Designing a minibinder against a bacterial cysteine methyltransferase

The target is a cysteine methyltransferase from the Terrabacteria group, or possibly one domain of it. Its binding site spans helices and neighbouring loops, mixing small hydrophobic side chains with charged ones. The structures and effects described here are unverified predictions from computation, not measurements.

Target sequence: MRNTPDFEEAVLEVLDGLPEGEVISYGELAAAAGYRGAARAVGNLLRATVRPAPWWRVIRADGRLAAPDSGRQAKKLREEGVAVEGDRVVLR

Starting binder, 92 residues long: SEFFRKYKVSRVDQLFLQFVMRRIIKSPEAPEILALMQLDSKEEVKRIAEIGKKYLTEELRRNGLDKKWKIEAKLDLEEKVVTIIARRLPPQ

Predicted starting complex, target first:
Amino acid sequence: MRNTPDFEEAVLEVLDGLPEGEVISYGELAAAAGYRGAARAVGNLLRATVRPAPWWRVIRADGRLAAPDSGRQAKKLREEGVAVEGDRVVLR
Amino acid sequence: SEFFRKYKVSRVDQLFLQFVMRRIIKSPEAPEILALMQLDSKEEVKRIAEIGKKYLTEELRRNGLDKKWKIEAKLDLEEKVVTIIARRLPPQ
Repeated sequence: MRNTPDFEEAVLEVLDGLPEGEVISYGELAAAAGYRGAARAVGNLLRATVRPAPWWRVIRADGRLAAPDSGRQAKKLREEGVAVEGDRVVLR
Repeated sequence: SEFFRKYKVSRVDQLFLQFVMRRIIKSPEAPEILALMQLDSKEEVKRIAEIGKKYLTEELRRNGLDKKWKIEAKLDLEEKVVTIIARRLPPQ
């Protein structure tokens, strides 16, 4: 029997460790949480979870924001100093 | 950090190792903590096993926890998986 956190706990703990002003892709977050290949499951988790989490820091691998909430996500990212043009994070 | 720059640790790997350290701090009564990560090659499995043990051992010392926890790594080279194991040591 493994003593590992469940998927939700692992993903949210990794995400909470991400510094303000940084972003991570769904695939990177899944990999860092120990669930390589589970990018879609991370997306589903972030939409469903009732636990507070900096969900706006999670973006698509190509740098695009998540539809349909891209406007709200962009606002939160800009408040943290992340450059966003249209629906895409501008890498610095 | 200086450690992650010195050893050229990727961002995903940094987040993974920091996640393990946060779990140790948040779970002082757990008998062990396991975290698995699949990597791109056998060489990276060996590399991250050594780097992870070194980083976490140093962070344990920095946090006054080196007498309470031991860091081990298991390597599955065929599946390209490293498992970081933090085991609680018996009280003195």

The binder meets the site mainly through its second helix. There, Arg11 hydrogen-bonds to the backbone of target Val23, while Val12, Leu15, Phe16, Phe19, Arg22 and Arg23 lie against the target's surface. Further along, Gln38 in the binder's first strand and Asp40 in a loop meet target Arg36. Each variant is made from, and compared with, the best design so far, called the working design.

The first variant, Val12→Phe in the second helix, is predicted to be a worse binder. Valine rests against target Glu28, Ala31 and Ala32, whereas the phenylalanine variant has no reliable bound arrangement. The aromatic ring may need more room than this close approach between helices allows. Val12 stays.

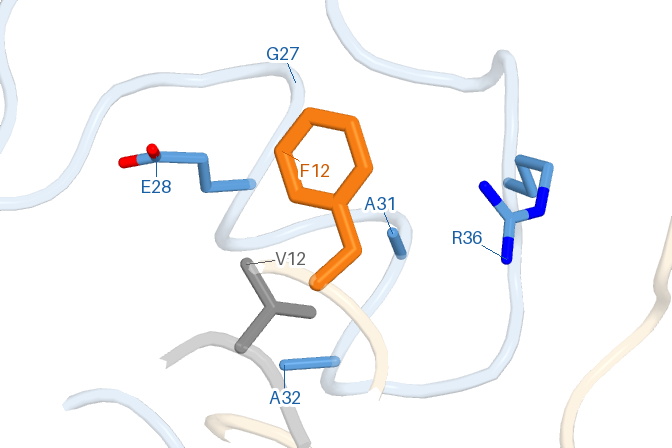
Binder Val12→Phe, with the old side chain in gray, the new one in orange, and target residues including Glu28, Ala31 and Ala32 in blue. Only one of the repeated predictions is pictured each time, with dashes for its possible hydrogen bonds; a bond that most other predictions lack is treated as absent in the text.

Val12→Leu weakens predicted affinity for the target. Leucine is aliphatic like valine, but it is longer and branches further from the backbone, which may spoil the fit against target Ala31 and Ala32. The binder's placement is too uncertain to confirm this, and the mutation is dropped.

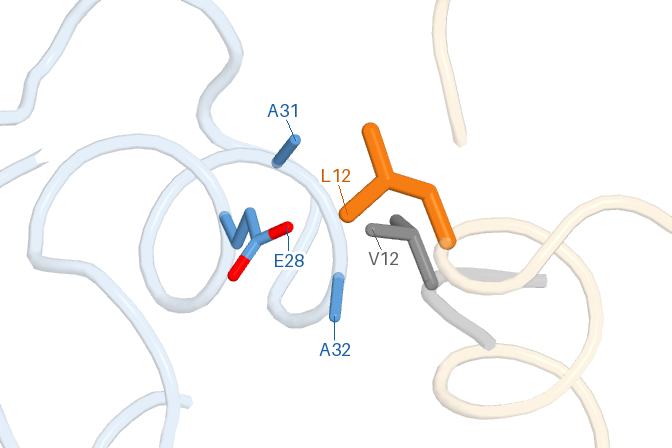
Binder Val12→Leu beside target Glu28, Ala31 and Ala32.

Modelling suggests that with Val12→Lys the binder loses affinity. Lysine could in principle pair with target Glu28, which valine lies against, but no dependable complex emerges. A long, charged side chain is plausibly a poor match for the adjacent alanine methyl groups. The starting sequence remains the working design.

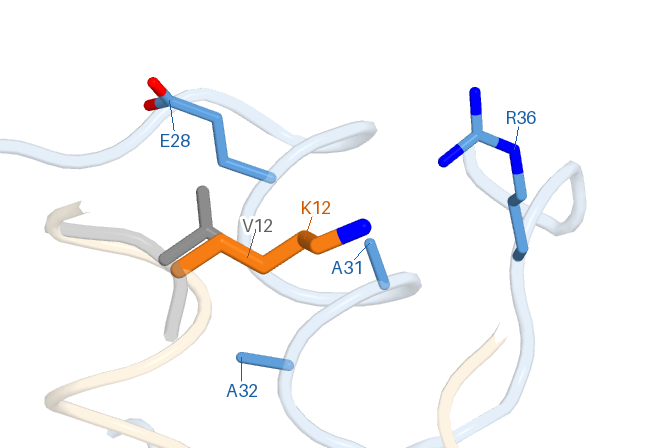
Binder Val12→Lys, laid onto the working design's pose, with target Glu28, Ala31, Ala32 and Arg36.

With Arg23→Tyr, further along the second helix, predicted engagement with the target strengthens greatly. Arginine lies against target Pro5, and tyrosine keeps that contact while also reaching Glu9. Aromatic rings often sit well on proline rings, which may account for part of the gain. Elsewhere, binder Arg11 gains a salt bridge to target Glu22, binder Arg22 settles against target Glu13, and binder Leu15 shifts from target Ile24 to Ala32. Tyr23 joins the working design.

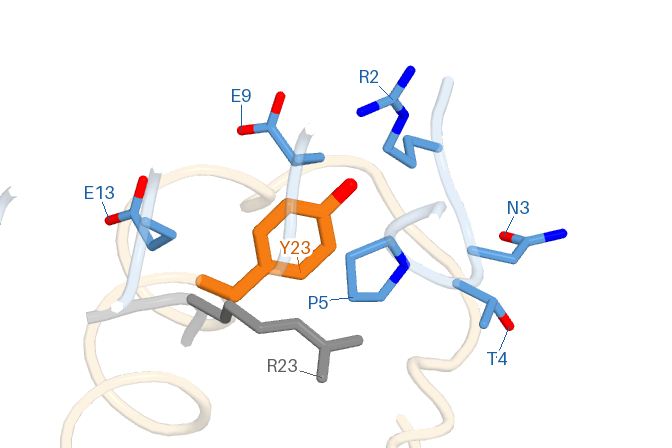
Binder Arg23→Tyr among target residues including Pro5, Glu9 and Glu13.

The computed effect of Arg11→Glu is a large reduction in binding. In the working design, this arginine forms salt bridges with target Glu22 and Glu28 and hydrogen-bonds to the backbone of Val23. With glutamate, the binder cannot be placed with confidence. The likely reason is that a negative charge now faces acidic neighbours, and the hydrogen-bond donor is gone too. Arg11 is kept.

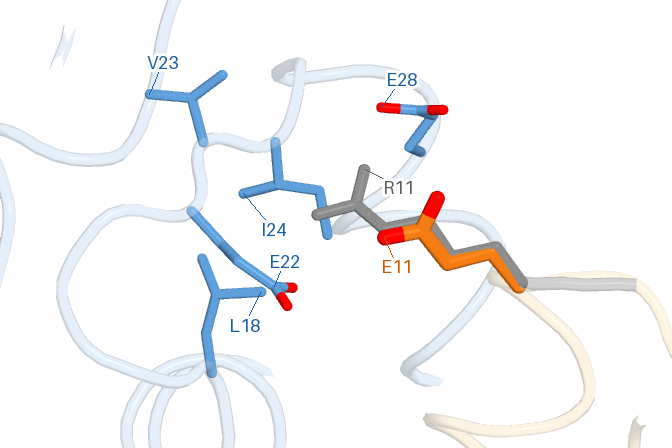
Binder Arg11→Glu, laid onto the working design's pose, near target Glu22, Val23 and Glu28.

Arg11→Pro together with Ile33→Pro gives what is predicted to be a far worse binder. Beforehand, Arg11 holds its polar network and Ile33, in the first strand, just grazes target Asn3; afterwards there is no trustworthy pose. Proline cannot replace arginine's charge, and its lack of a backbone NH can disturb helices and strands, so either mutation could contribute. Neither is retained.

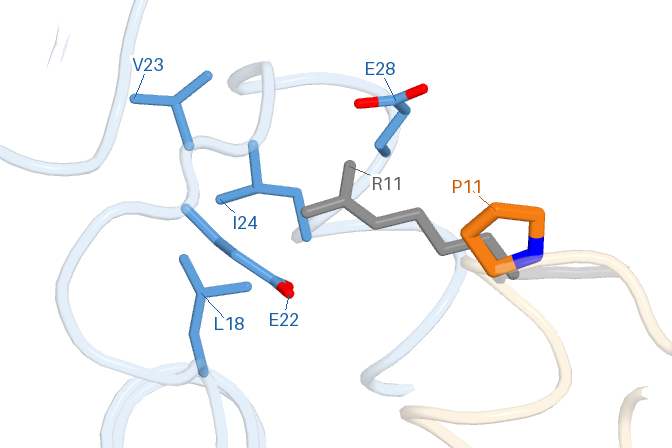
Binder Arg11→Pro with target Leu18, Glu22, Val23, Ile24 and Glu28.

Leu15→Phe, in the second helix, sharply weakens predicted affinity. Leucine contacts target Ala32, while phenylalanine lies against Leu18 and Ile24 instead. Binder Pro31 gains contact with target Asn3, but binder Met37 and Gln38 lose their packing against target Gly34 and Arg36. The larger ring may shift the whole binder enough to loosen that end of the strand. Leu15 stays.

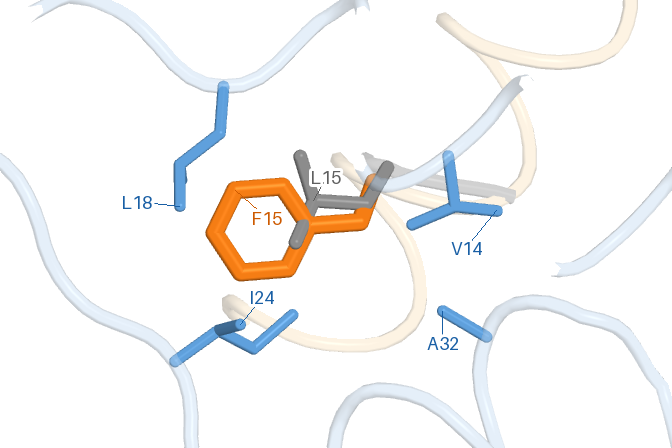
Binder Leu15→Phe amid target Val14, Leu18, Ile24 and Ala32.

Modelling suggests that Arg11→Phe combined with Lys26→Arg costs the binder much of its affinity. Phe11 rests on target Leu18, Ile24 and Glu28 but cannot make arginine's salt bridges or hydrogen bond. Arg26, later in the same helix, preserves lysine's packing and salt bridge with target Glu13, yet comes close to the like charge of target Arg51. Lost polar bonds and new repulsion could both matter, and the pair is set aside.

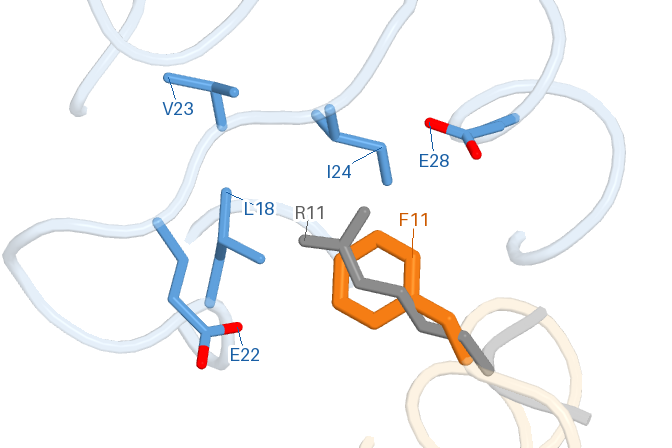
Binder Arg11→Phe near target Leu18, Glu22, Ile24 and Glu28.

With Arg11→Met alone, predicted engagement fades markedly. Methionine is long and flexible enough to contact target Ile24, but the links to Glu22, Glu28 and the Val23 backbone disappear. Binder Arg22 and Met37 also lose packing contacts. This suggests that reach is not enough at position 11 without the charged, hydrogen-bonding tip, and the working design keeps arginine.

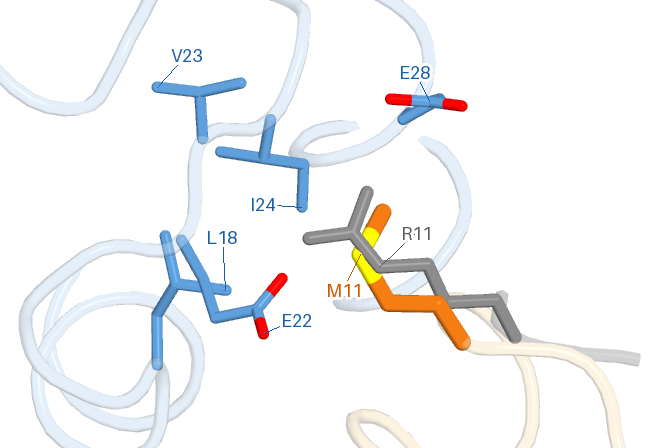
Binder Arg11→Met beside target Glu22, Val23, Ile24 and Glu28.

The joint effect of Arg22→Thr and Ala30→Asp is a large drop in computed binding. From the second helix, Arg22 lies along target Glu13, Asp16 and Gly17 and forms a salt bridge with Glu13, which the short threonine only brushes. In the following loop, Ala30 lightly touches target Met1 and Asn3, whereas aspartate finds no lasting partner. Binder Arg11 also loses its bridge to target Glu22. Poorer charge pairing is a reasonable explanation, though the mutations cannot be judged separately. Both are dropped.

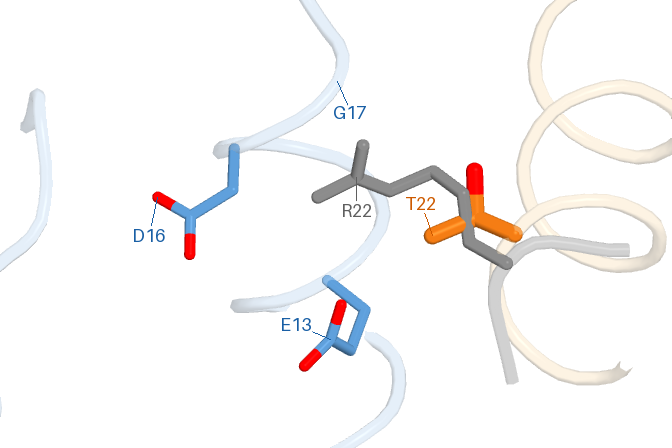
Binder Arg22→Thr with target Glu13, Asp16 and Gly17.

With Tyr23→Gln and Ala30→Leu, the binder is expected to bind far less tightly. Glutamine keeps tyrosine's contact with target Pro5 but not with Glu9, while Leu30 reaches target Met1 and Arg2. Binder Arg22 exchanges its packing and salt bridge with target Glu13 for a hydrogen bond to that residue's backbone. The new loop contacts apparently fail to offset the changes along the helix, and the working design stands.

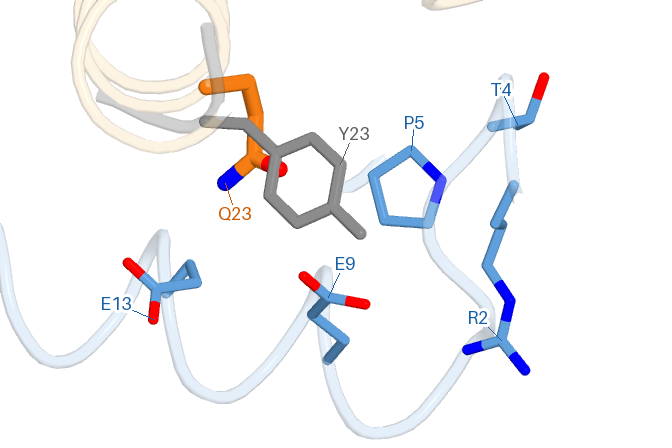
Binder Tyr23→Gln near target Pro5, Glu9 and Glu13.

Leu15→Ala is predicted to make a much worse binder. Where leucine sits against target Ala32, alanine only skims Val14, Ile24 and Ala32, probably leaving a hydrophobic space underfilled. Taken with the phenylalanine variant, this points to a position that needs a side chain of intermediate size. Leucine is retained.

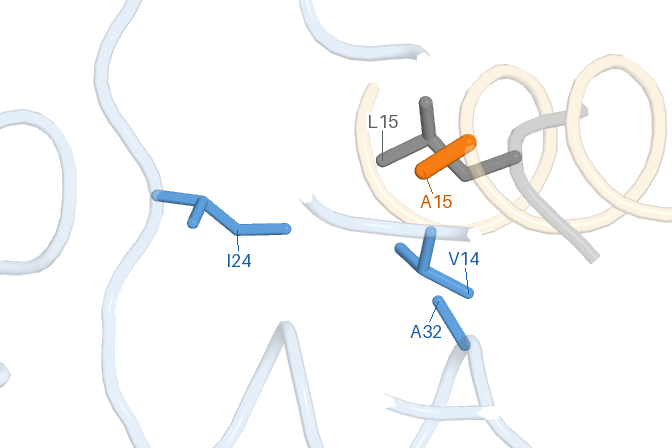
Binder Leu15→Ala with target Val14, Ile24 and Ala32.

Phe19→Gln with Leu36→Val greatly lowers predicted affinity. From the second helix, Phe19 spreads across target Pro5, Ala10, Glu13 and Val14. Glutamine keeps only Val14 of these and adds a hydrogen bond to the backbone of target Ala32. Strand position 36 stays in faint contact with target Ala33 and Gly34, while binder Gln38 loses its packing against target Arg36. The missing ring is the more obvious suspect, but this variant does not isolate it. Neither mutation goes forward.

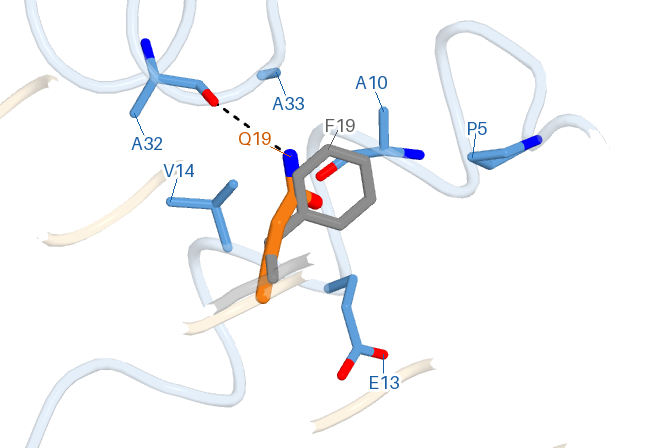
Binder Phe19→Gln among target Pro5, Ala10, Glu13, Val14 and Ala32.

With Leu36→Pro, in the first strand, predicted engagement strengthens. Leucine grazes target Ala33 and Gly34, and proline does the same while also brushing Thr4. Such light contacts do not explain the gain, although proline's restricted backbone might favor the bound shape. Pro36 joins Tyr23 in the working design.

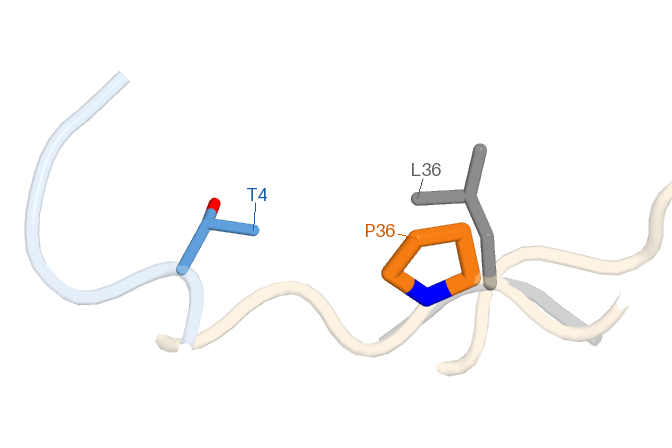
Binder Leu36→Pro beside target Thr4.

The modelled effect of Arg11→Leu is a steep reduction in binding. Leucine scarcely reaches target Val23, and arginine's hydrogen bond there is lost along with the bridges to Glu22 and Glu28. A new backbone hydrogen bond from binder Gln38 to target Arg36 does not make up the difference. A hydrophobic side chain again seems ill suited to this acidic patch, and Arg11 stays.

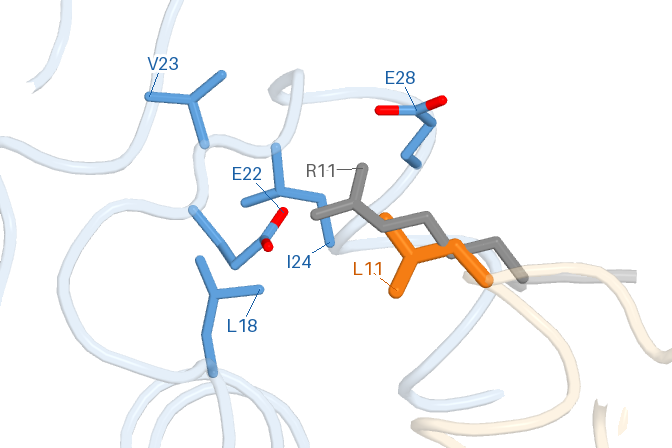
Binder Arg11→Leu near target Glu22, Val23 and Glu28.

With Tyr23→Val and Leu34→Met, the binder is expected to bind about as tightly as before. Valine keeps the contact with target Pro5 but lacks the hydrogen bond that tyrosine now makes to Glu9. In the strand, methionine brushes target Asn3, Thr4 and Pro5 just as leucine does, and binder Arg22 gains packing against target Asp16. Hydrophobic contact with Pro5 may therefore matter more than a ring or a hydrogen bond, unless Met34 is compensating. The working design is unchanged.

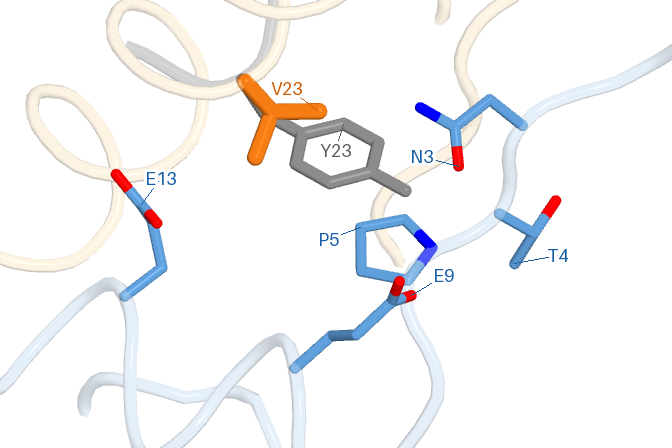
Binder Tyr23→Val with target Asn3, Thr4, Pro5 and Glu9.

Val12→Tyr is predicted to give a far worse binder. Valine's fit against target Glu28, Ala31 and Ala32 gives way to a complex too uncertain to interpret. Like phenylalanine, leucine and lysine, tyrosine is larger than valine, so crowding is the simplest shared explanation. Val12 remains.

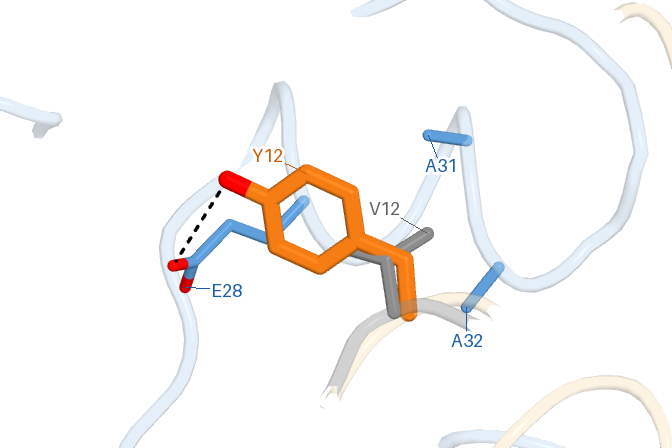
Binder Val12→Tyr beside target Glu28, Ala31 and Ala32.

Pro31→Asp together with Ala35→Val improves predicted affinity. In the loop, Pro31 only grazes target Asn3, whereas Asp31 lies against Met1 and hydrogen-bonds to its backbone, partly through its own backbone. In the strand, Ala35 has no steady partner, while Val35 meets target Pro5. Binder Glu32 gains a backbone hydrogen bond with target Met1 and a salt bridge with Arg2, and binder Phe19 reaches target Ala33, though Tyr23 loses its hydrogen bond to target Glu9. Removing proline may free the loop to pair with the target's N-terminus while valine adds hydrophobic contact, but their shares are unknown. Both are carried forward.

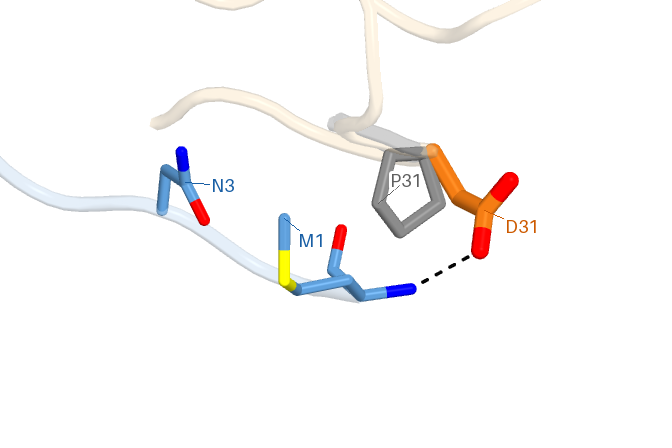
Binder Pro31→Asp with target Met1 and Asn3.

The best design overall carries Arg23→Tyr, Pro31→Asp, Ala35→Val and Leu36→Pro. It is predicted to bind far better than the starting design, and its interface is modelled with confidence.

Final sequence: SEFFRKYKVSRVDQLFLQFVMRYIIKSPEADEILVPMQLDSKEEVKRIAEIGKKYLTEELRRNGLDKKWKIEAKLDLEEKVVTIIARRLPPQ

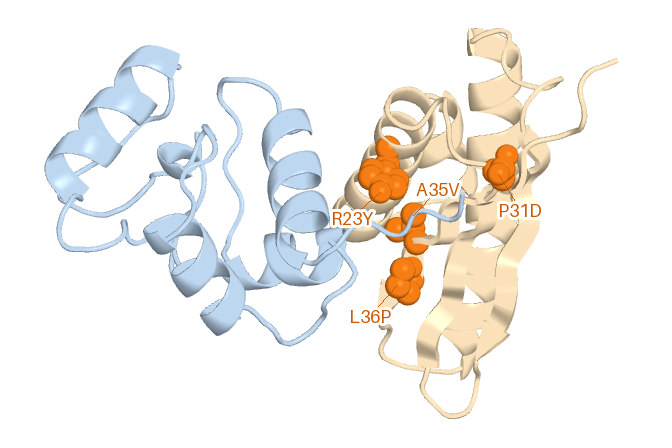
The whole final complex, with the target in pale blue, the binder in pale orange, and side chains that differ from the start as orange spheres.

Taken together, the predictions favor a binder helix with a closely fitted hydrophobic face flanked by positive charges. The clearest requirement is arginine at position 11, pairing with target Glu22 and Glu28 and the Val23 backbone. Binder Arg22 and Lys26 similarly face target Glu13, though neither is tested alone. Between these charges, position 12 suits a compact valine, position 15 a medium-sized leucine, and position 19 probably a broad aromatic ring, with Phe16 also resting on target Ala32. At position 23, over target Pro5, tyrosine is much preferred to arginine, and valine may also serve.

Beyond the helix, the predictions favor a loop and strand whose backbone pairs with target Met1, Asn3 and Gly34, as in the design carrying Asp31, Val35 and Pro36. Acidic side chains at binder positions 32 and 40 complement target Arg2 and Arg36. The changes to avoid are acidic or nonpolar replacements for Arg11, larger side chains at 12, a much bigger or smaller one at 15 and, more tentatively, glutamine at 19 or 23 or a short, neutral residue at 22.